# Designing a minibinder for a VOC family protein

The target is a VOC family protein from an Acidimicrobiia bacterium.

Target sequence: MQMQTIVYVTDMDRSIEFYERLGFTVDYRGGPVWTAFRGTDGVLALHTVDELPAPGRVALSLVADDTLEKIVVRLARHGVEASSIETQPFGRSTVVQDPDGLPIQINEHAPD

Starting binder sequence: SYLFDKLEDIFPYLKKVKDPEVIRKISNLILMAYNARRRLKRKKGLSDEEVDEAVLDKEKMTFEMIKELVREALQ

Predicted starting complex, target first:
């Protein structure tokens, strides 16, 4: 599954400058709200907040490589419980927790 | 884009949401909309205007969901 990471920031322009110095290239800018950088191995996104969350400064998401029903069955075979599957406008999602309670969202995109 | 224009309109409220779980839900709704746009451009070579038309109804639904999440979080 492709990894997609969201980092919460307090000043979008300042953060874009920093990640560009690290070698990232902006793929899409949603005004002051949100920015996506494109990488070969995934997506880095920035989301602007007034106060940085603690915990949850970074959010890990995965792009489903199969139907969520098949993924949930596969995870259950390995002792990983997933939340109920939620329907959203652009697809469906489920959430798992790592052993320390980190939520990881798995997103299934709707067909075109 | 409809979604990002409307998110900018409510940015003063959106940025005040403090609950990490709510922020994560909002972030993932935005991320899924971005992924849909990216796939349409890559798969079909659509112009920005063609992509905007293809996703408009779903972006409206996404924005309404985000508004409700913000409203509930800021009560």
């Amino acid at each position: 599954m492709q990894m997609q990471t969201i980092v919460y920031v307090t000043d979008m322009d300042r953060s874009i400058e920093f990640y560009e110095r690290l070698g990232f290239t902006v793929d899409y800018r949603g005004g002051p709200v949100w920015t996506a950088f494109r990488g070969t191995d995934g997506v880095l996104a920035l989301h602007t907040v007034d106060e940085l969350p603690a915990p949850g400064r970074v959010a890990l998401s995965l792009v489903a490589d199969d139907t969520l029903e098949k993924i949930v069955v596969r995870l259950a075979r390995h002792g990983v419980e997933a939340s109920s599957i939620e329907t959203q406008p652009f697809g469906r999602s489920t959430v798992v927790q790592d052993p320390d309670g980190l939520p990881i969202q798995i997103n299934e995109h709707a067909p075109d | 884009s409809y979604l990002f224009d409307k998110l900018e309109d409510i940015f003063p409220y959106l940025k005040k949401v403090k609950d990490p779980e709510v922020i994560r839900k909002i972030s993932n709704l935005i991320l899924m909309a971005y992924n849909a746009r990216r796939r349409l451009k890559r798969k079909k070579g659509l112009s920005d205007e063609e992509v905007d038309e293809a996703v408009l109804d779903k972006e409206k639904m996404t924005f309404e969901m985000i508004k409700e999440l913000v409203r509930e979080a800021l009560q």

Every structure and effect on binding described here is a computer prediction, not a measurement.

## The first two helices

What happens when L7E and R24K are made in the starting binder, the first incumbent (the best design so far)? Predicted affinity falls sharply. The binder's Leu7 rests against target Val33, while its Arg24 lies on target Pro103 and hydrogen-bonds to Gln105. The variant cannot be placed reliably, so neither substitution can be singled out.

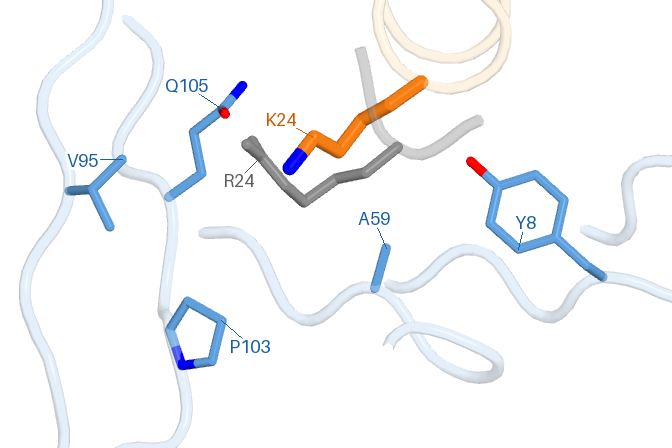
R24K near target Pro103 and Gln105, with the old side chain gray, the new one orange and target residues blue. Throughout, dashed lines are the polar contacts of just the one model drawn; the text goes by what most predictions agree on, which may be fewer bonds.

How do K15E, R38K and L40F fare? They bring a large predicted loss, again with no dependable bound structure. In the incumbent, binder Lys15 forms a salt bridge with target Asp50, Arg38 only grazes the target, and Leu40 meets target Asp112. Charge repulsion between Glu15 and Asp50 is a plausible contributor.

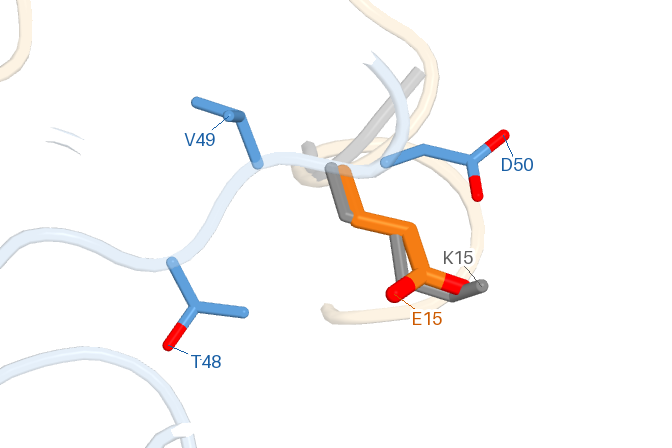
K15E beside target Thr48, Val49 and Asp50.

What about L7M with N35S? The pair is predicted to be neutral, and the incumbent stays. Binder Met7 touches target Val33 as leucine does. In helix 2, Ser35 keeps asparagine's hydrogen bond to target Gln4 but loses the one to His109, suggesting that this second bond is dispensable here.

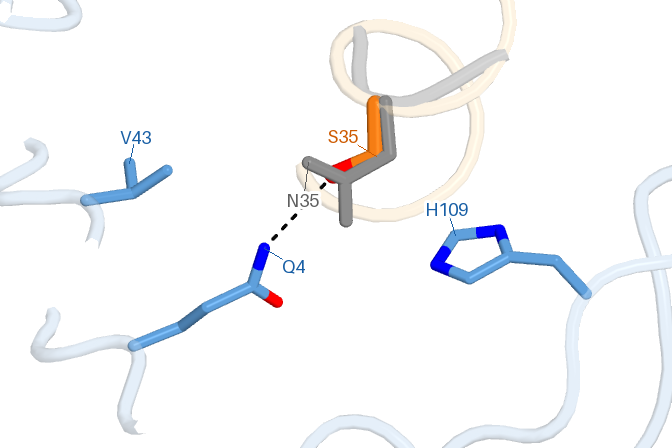
N35S with target Gln4, Val43 and His109.

## The middle of helix 2 and its surroundings

Where do N28H, M32R and A33I lead? Predicted binding is much weaker. Binder His28 keeps a hydrogen bond to target Asn107 but trades the one to Ser61 for Gln105. Arg32 bonds to the backbone of target Phe90 but gives up methionine's contacts with Gly91, Asn107 and His109, and Ile33 loses alanine's contact with Phe90. Larger side chains may fit this stretch poorly.

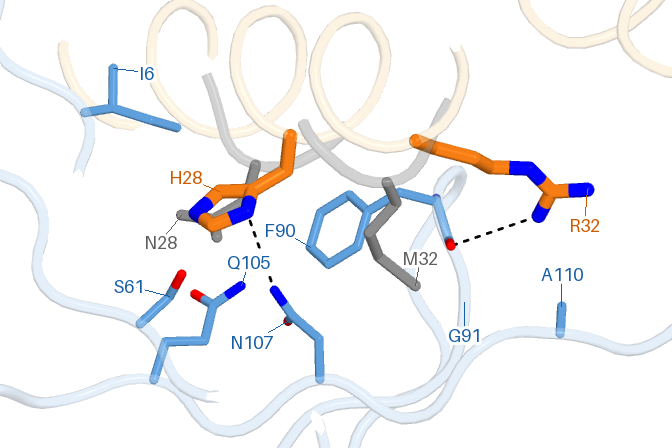
N28H and M32R among target Ser61, Phe90, Gly91, Gln105 and Asn107.

What follows from E8N and M32L? Predicted affinity drops steeply. Binder Asn8 still meets target Pro32, whereas Leu32 retains target Phe90 and His109 but no longer reaches Gly91 or Asn107. Methionine's long, flexible chain may suit this recess better than branched leucine, though the loss of charge at position 8 could also matter.

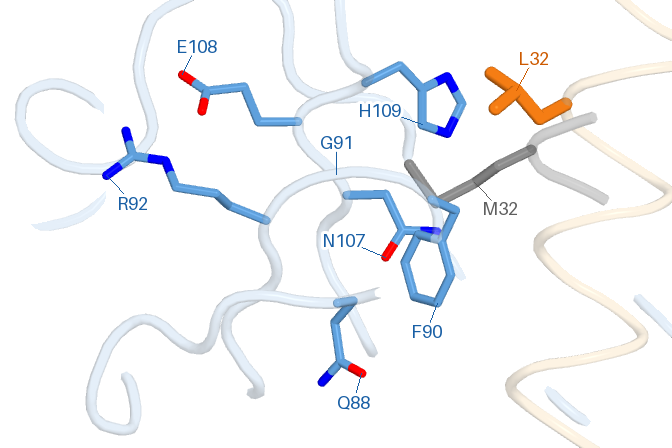
M32L near target Phe90, Gly91, Asn107 and His109.

How does the binder respond to F11Y and R24M? The result is a large predicted loss. Binder Tyr11 keeps phenylalanine's contacts with target Pro32, Val33 and Thr48. Met24 touches target Ala59 and Gln105, but lacks arginine's hydrogen bond to Gln105 and its contact with Pro103, making R24M the likelier cause.

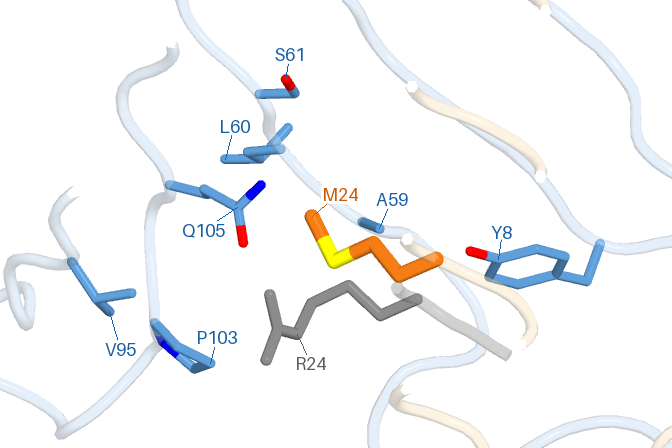
R24M with target Ala59, Pro103 and Gln105.

What do L14W and N28L do? Predicted affinity is about unchanged, so the incumbent remains. Binder Leu14 only brushes target Val33, while tryptophan settles against both Val33 and His47. Leu28 gives up hydrogen bonds to target Ser61 and Asn107, keeps touching Gln105 and adds Ile6. New nonpolar contact may offset the lost bonds.

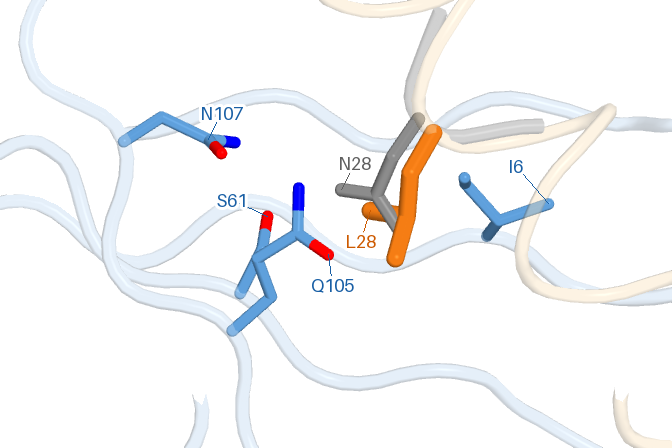
N28L among target Ile6, Ser61, Gln105 and Asn107.

## Around target Val33 and Trp34

What comes of F11L, Y34I and T62Y? Predicted binding is far weaker, and the variant's position on the target is uncertain. Binder Phe11 covers target Pro32, Val33 and Thr48, while Thr62 in helix 3 hardly makes contact. Binder Tyr34 hydrogen-bonds to target Asp27 and nestles among Tyr28, Trp34, Ala36 and Val43. Isoleucine has neither its ring nor its hydroxyl, which may explain part of the loss.

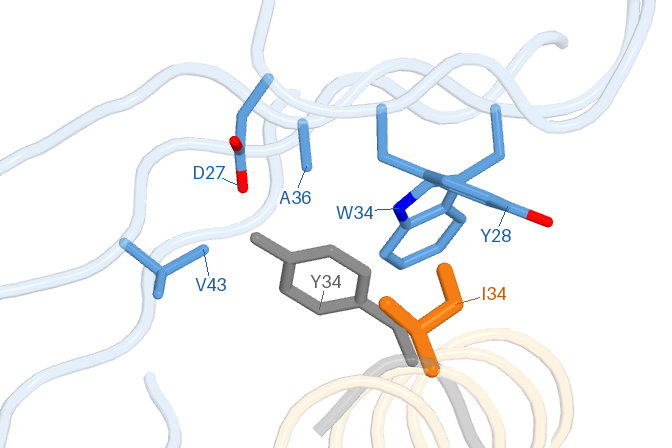
Y34I with target Asp27, Tyr28, Trp34, Ala36 and Val43.

And F4L, I23A and R24M together? They are predicted to be strongly deleterious, with no trustworthy complex to inspect. In the incumbent, binder Phe4 lies against target Tyr28, Gly30 and Trp34, Ile23 against target Tyr8 and Val49, and Arg24 bonds to target Gln105. All three side chains shrink, so several patches may weaken at once.

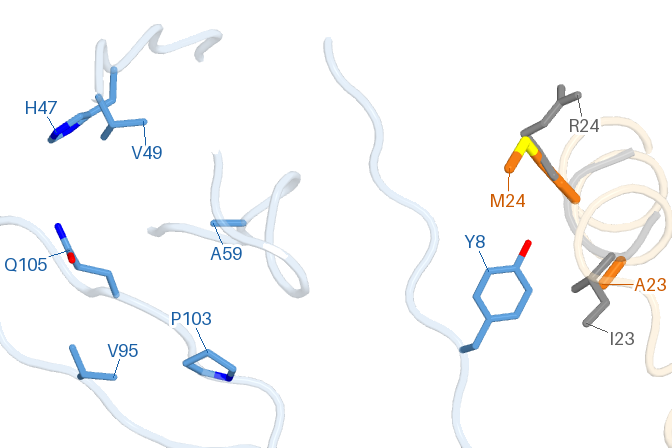
R24M and I23A near target Tyr8, Val49, Pro103 and Gln105.

What is the effect of F11E with I30M? Predicted affinity rises, and this design becomes the incumbent. Binder Glu11 keeps target Pro32 and Val33 but loses Thr48. Met30 holds isoleucine's contact with target Trp34 and extends to His47, while neighboring Leu31 picks up target Ile6. Methionine's reach may help, although the trial does not separate the substitutions.

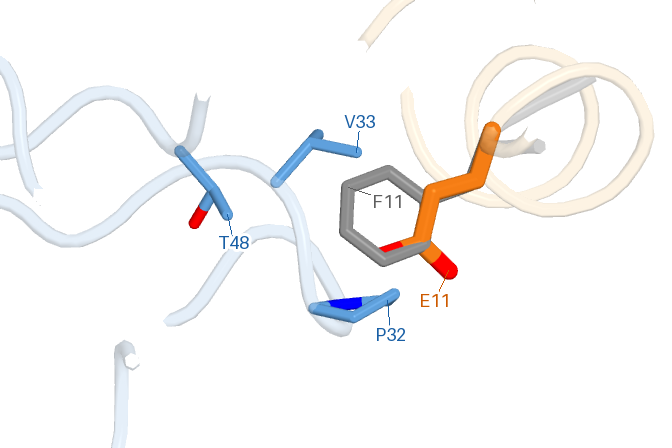
F11E beside target Pro32, Val33 and Thr48.

How do L7Y and A33F compare with the new incumbent? Predicted affinity falls a long way. Binder Tyr7 spreads over target Gly30, Gly31 and Val33, where leucine now makes only a glancing contact, and Phe33 adds target Tyr28 to Phe90. Meanwhile, binder Phe4 loses target Tyr28, Gly30 and Trp34. The new rings seem to gain their contacts at its expense.

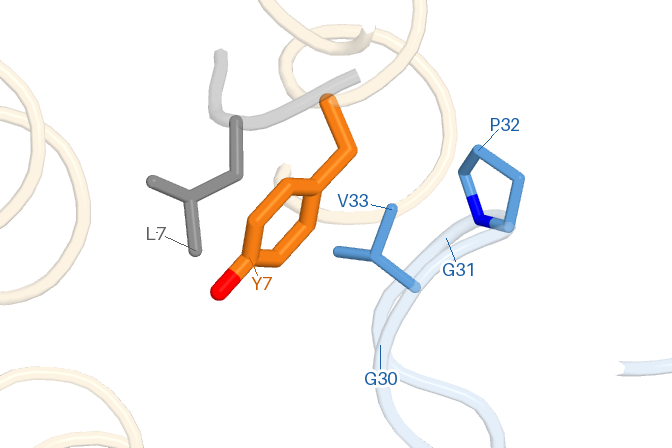
L7Y with target Gly30, Gly31 and Val33.

What happens with F4Y, K15D and K16R? There is a large predicted loss. Binder Tyr4 keeps phenylalanine's partners, and position 16 remains peripheral. Asp15 preserves the backbone hydrogen bond to target Asp50, but replaces the salt bridge with like charges and loses contact with target Thr48 and Val49. Repulsion is a likely explanation, consistent with the earlier K15E trial.

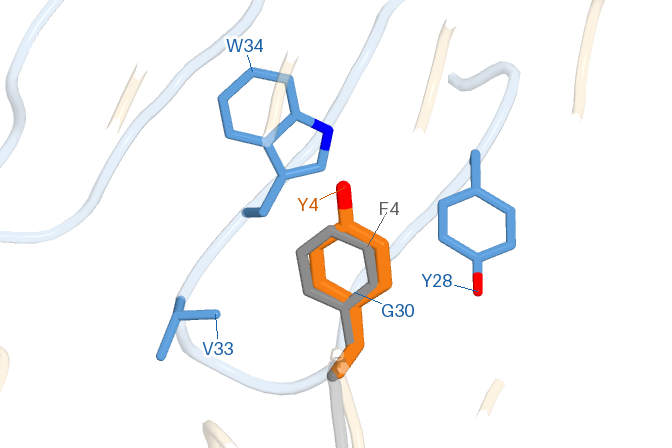
F4Y against target Tyr28, Gly30 and Trp34.

What if F4L is paired with Y34I? Predicted binding is much weaker, and no reliable placement emerges. Binder Phe4 and Tyr34 both contact target Tyr28 and Trp34, and Tyr34 also bonds to target Asp27. Each substitution has already appeared in a large predicted loss, suggesting that this aromatic patch favors at least one of the rings.

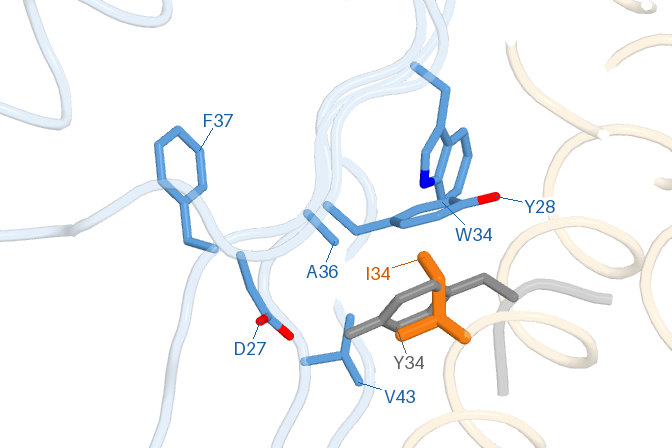
Y34I near target Asp27, Tyr28 and Trp34.

## Along helix 2 and its flanking helices

How do L14P, N28S and R39Q turn out? The combination is predicted to be highly deleterious. Binder Pro14 loses target Val33 and may distort helix 1. Ser28 exchanges hydrogen bonds to target Ser61 and Asn107 for one to Gln105, and Gln39 loses arginine's hold on target His109 and the Ala110 backbone. Since the neutral N28L design also lacks the Ser61 and Asn107 bonds, their absence is probably not the whole explanation.

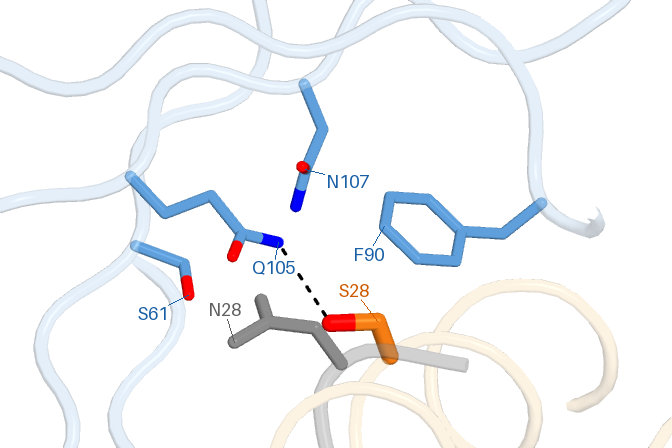
N28S with target Ser61, Phe90, Gln105 and Asn107.

What do S47T and E59D bring? A predicted gain, and both are carried forward in a new incumbent. Binder position 47, in a loop, has no lasting target contact before or after, and Asp59 in helix 3 touches target Phe90 less than glutamate does. Binder Ser27 regains a hydrogen bond to target Tyr8, but Arg39 loses its bond to target Ala110. These contacts offer no clear explanation.

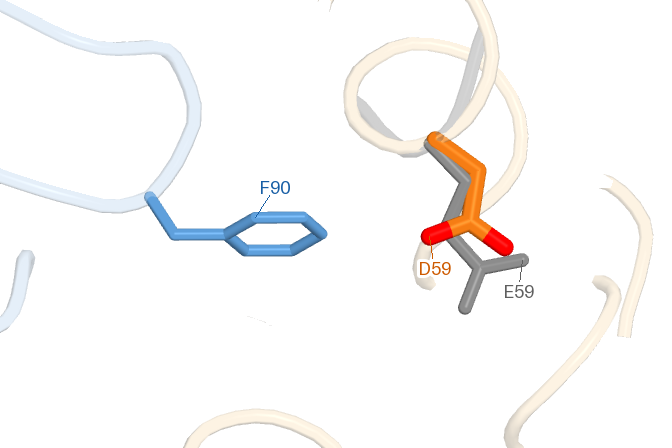
E59D beside target Phe90.

Where do M30I, L31T and M65H leave the design? Predicted affinity is far lower. Binder Ile30 loses target His47, Thr31 keeps target Gln4 but loses Ile6 and Trp34, and His65 no longer rests on target Pro89. Binder Asn35 also loses its bond to target Gln4. Thinner nonpolar coverage probably contributes, though the responsibility cannot be divided.

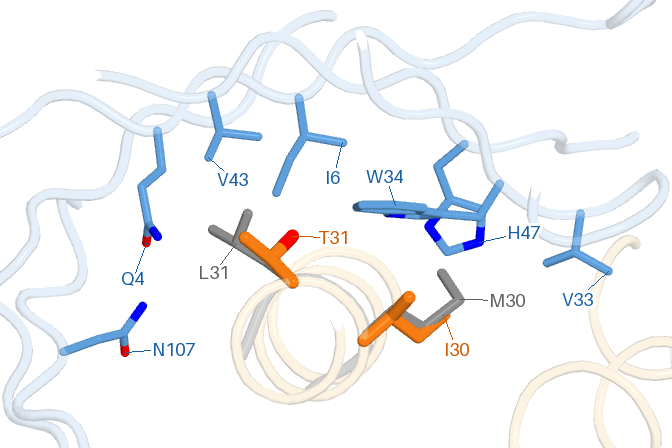
L31T and M30I among target Gln4, Ile6, Trp34 and His47.

What is the outcome of E11Y, N35D and R42Y? Predicted binding is stronger, and all three enter the incumbent. Binder Tyr11 restores contact with target Thr48, and Asp35 keeps asparagine's hydrogen bonds to target Gln4 and His109. Tyr42 bonds to target Asp27, where arginine bonds to the Gly39 backbone. Any of these may contribute, and tyrosine's place in this gain supports the suspicion that R24M caused the loss seen alongside F11Y.

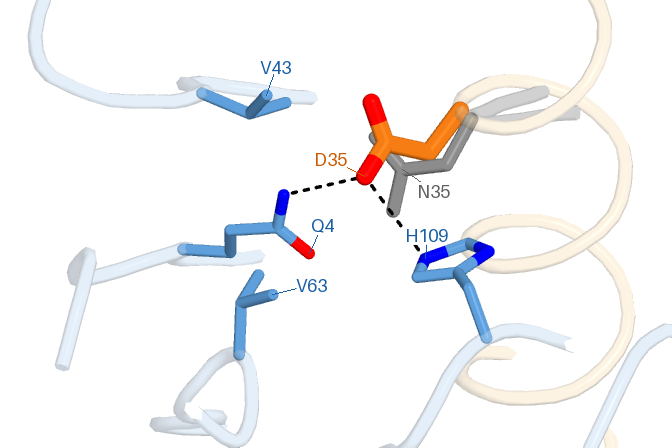
N35D with target Gln4 and His109.

## What the target wants from a binder

That last incumbent is the overall best, with a confidently modelled interface and much stronger predicted binding than the start. Its net substitutions are F11Y, I30M, N35D, R42Y, S47T and E59D.

Final binder sequence: SYLFDKLEDIYPYLKKVKDPEVIRKISNLMLMAYDARRRLKYKKGLTDEEVDEAVLDKDKMTFEMIKELVREALQ

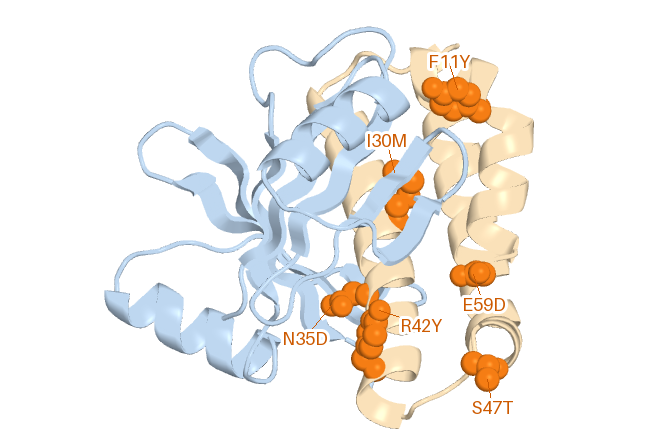
The final complex, with the target pale blue, the binder pale orange and side chains that differ from the start as orange spheres.

Because substitutions always come in groups, the preferences are inferred. The predictions favor aromatic binder residues at positions 4 and 34, against target Tyr28 and Trp34, with Tyr34 also bonding to Asp27. In helix 2, they favor long nonpolar side chains: Met30 and Leu31 over target Trp34, and Met32 beside target Phe90, Gly91 and Asn107. Small Ala33 and helix 3's Met65 help cover target Phe90 and Pro89.

Among polar contacts, the predictions favor binder Lys15 opposite target Asp50, Arg24 reaching target Gln105, and a small hydrogen-bonding residue at position 35 near target Gln4. Binder position 11 appears flexible, since glutamate and tyrosine both feature in predicted gains, and position 28 accepts leucine as well as asparagine, at least alongside Trp14.

The predictions argue against an acid at binder position 15, proline at 14, replacing Arg24, shortening the side chains at 30 to 32, stripping the rings from 4 and 34, and adding bulk at 7 and 33 that dislodges Phe4.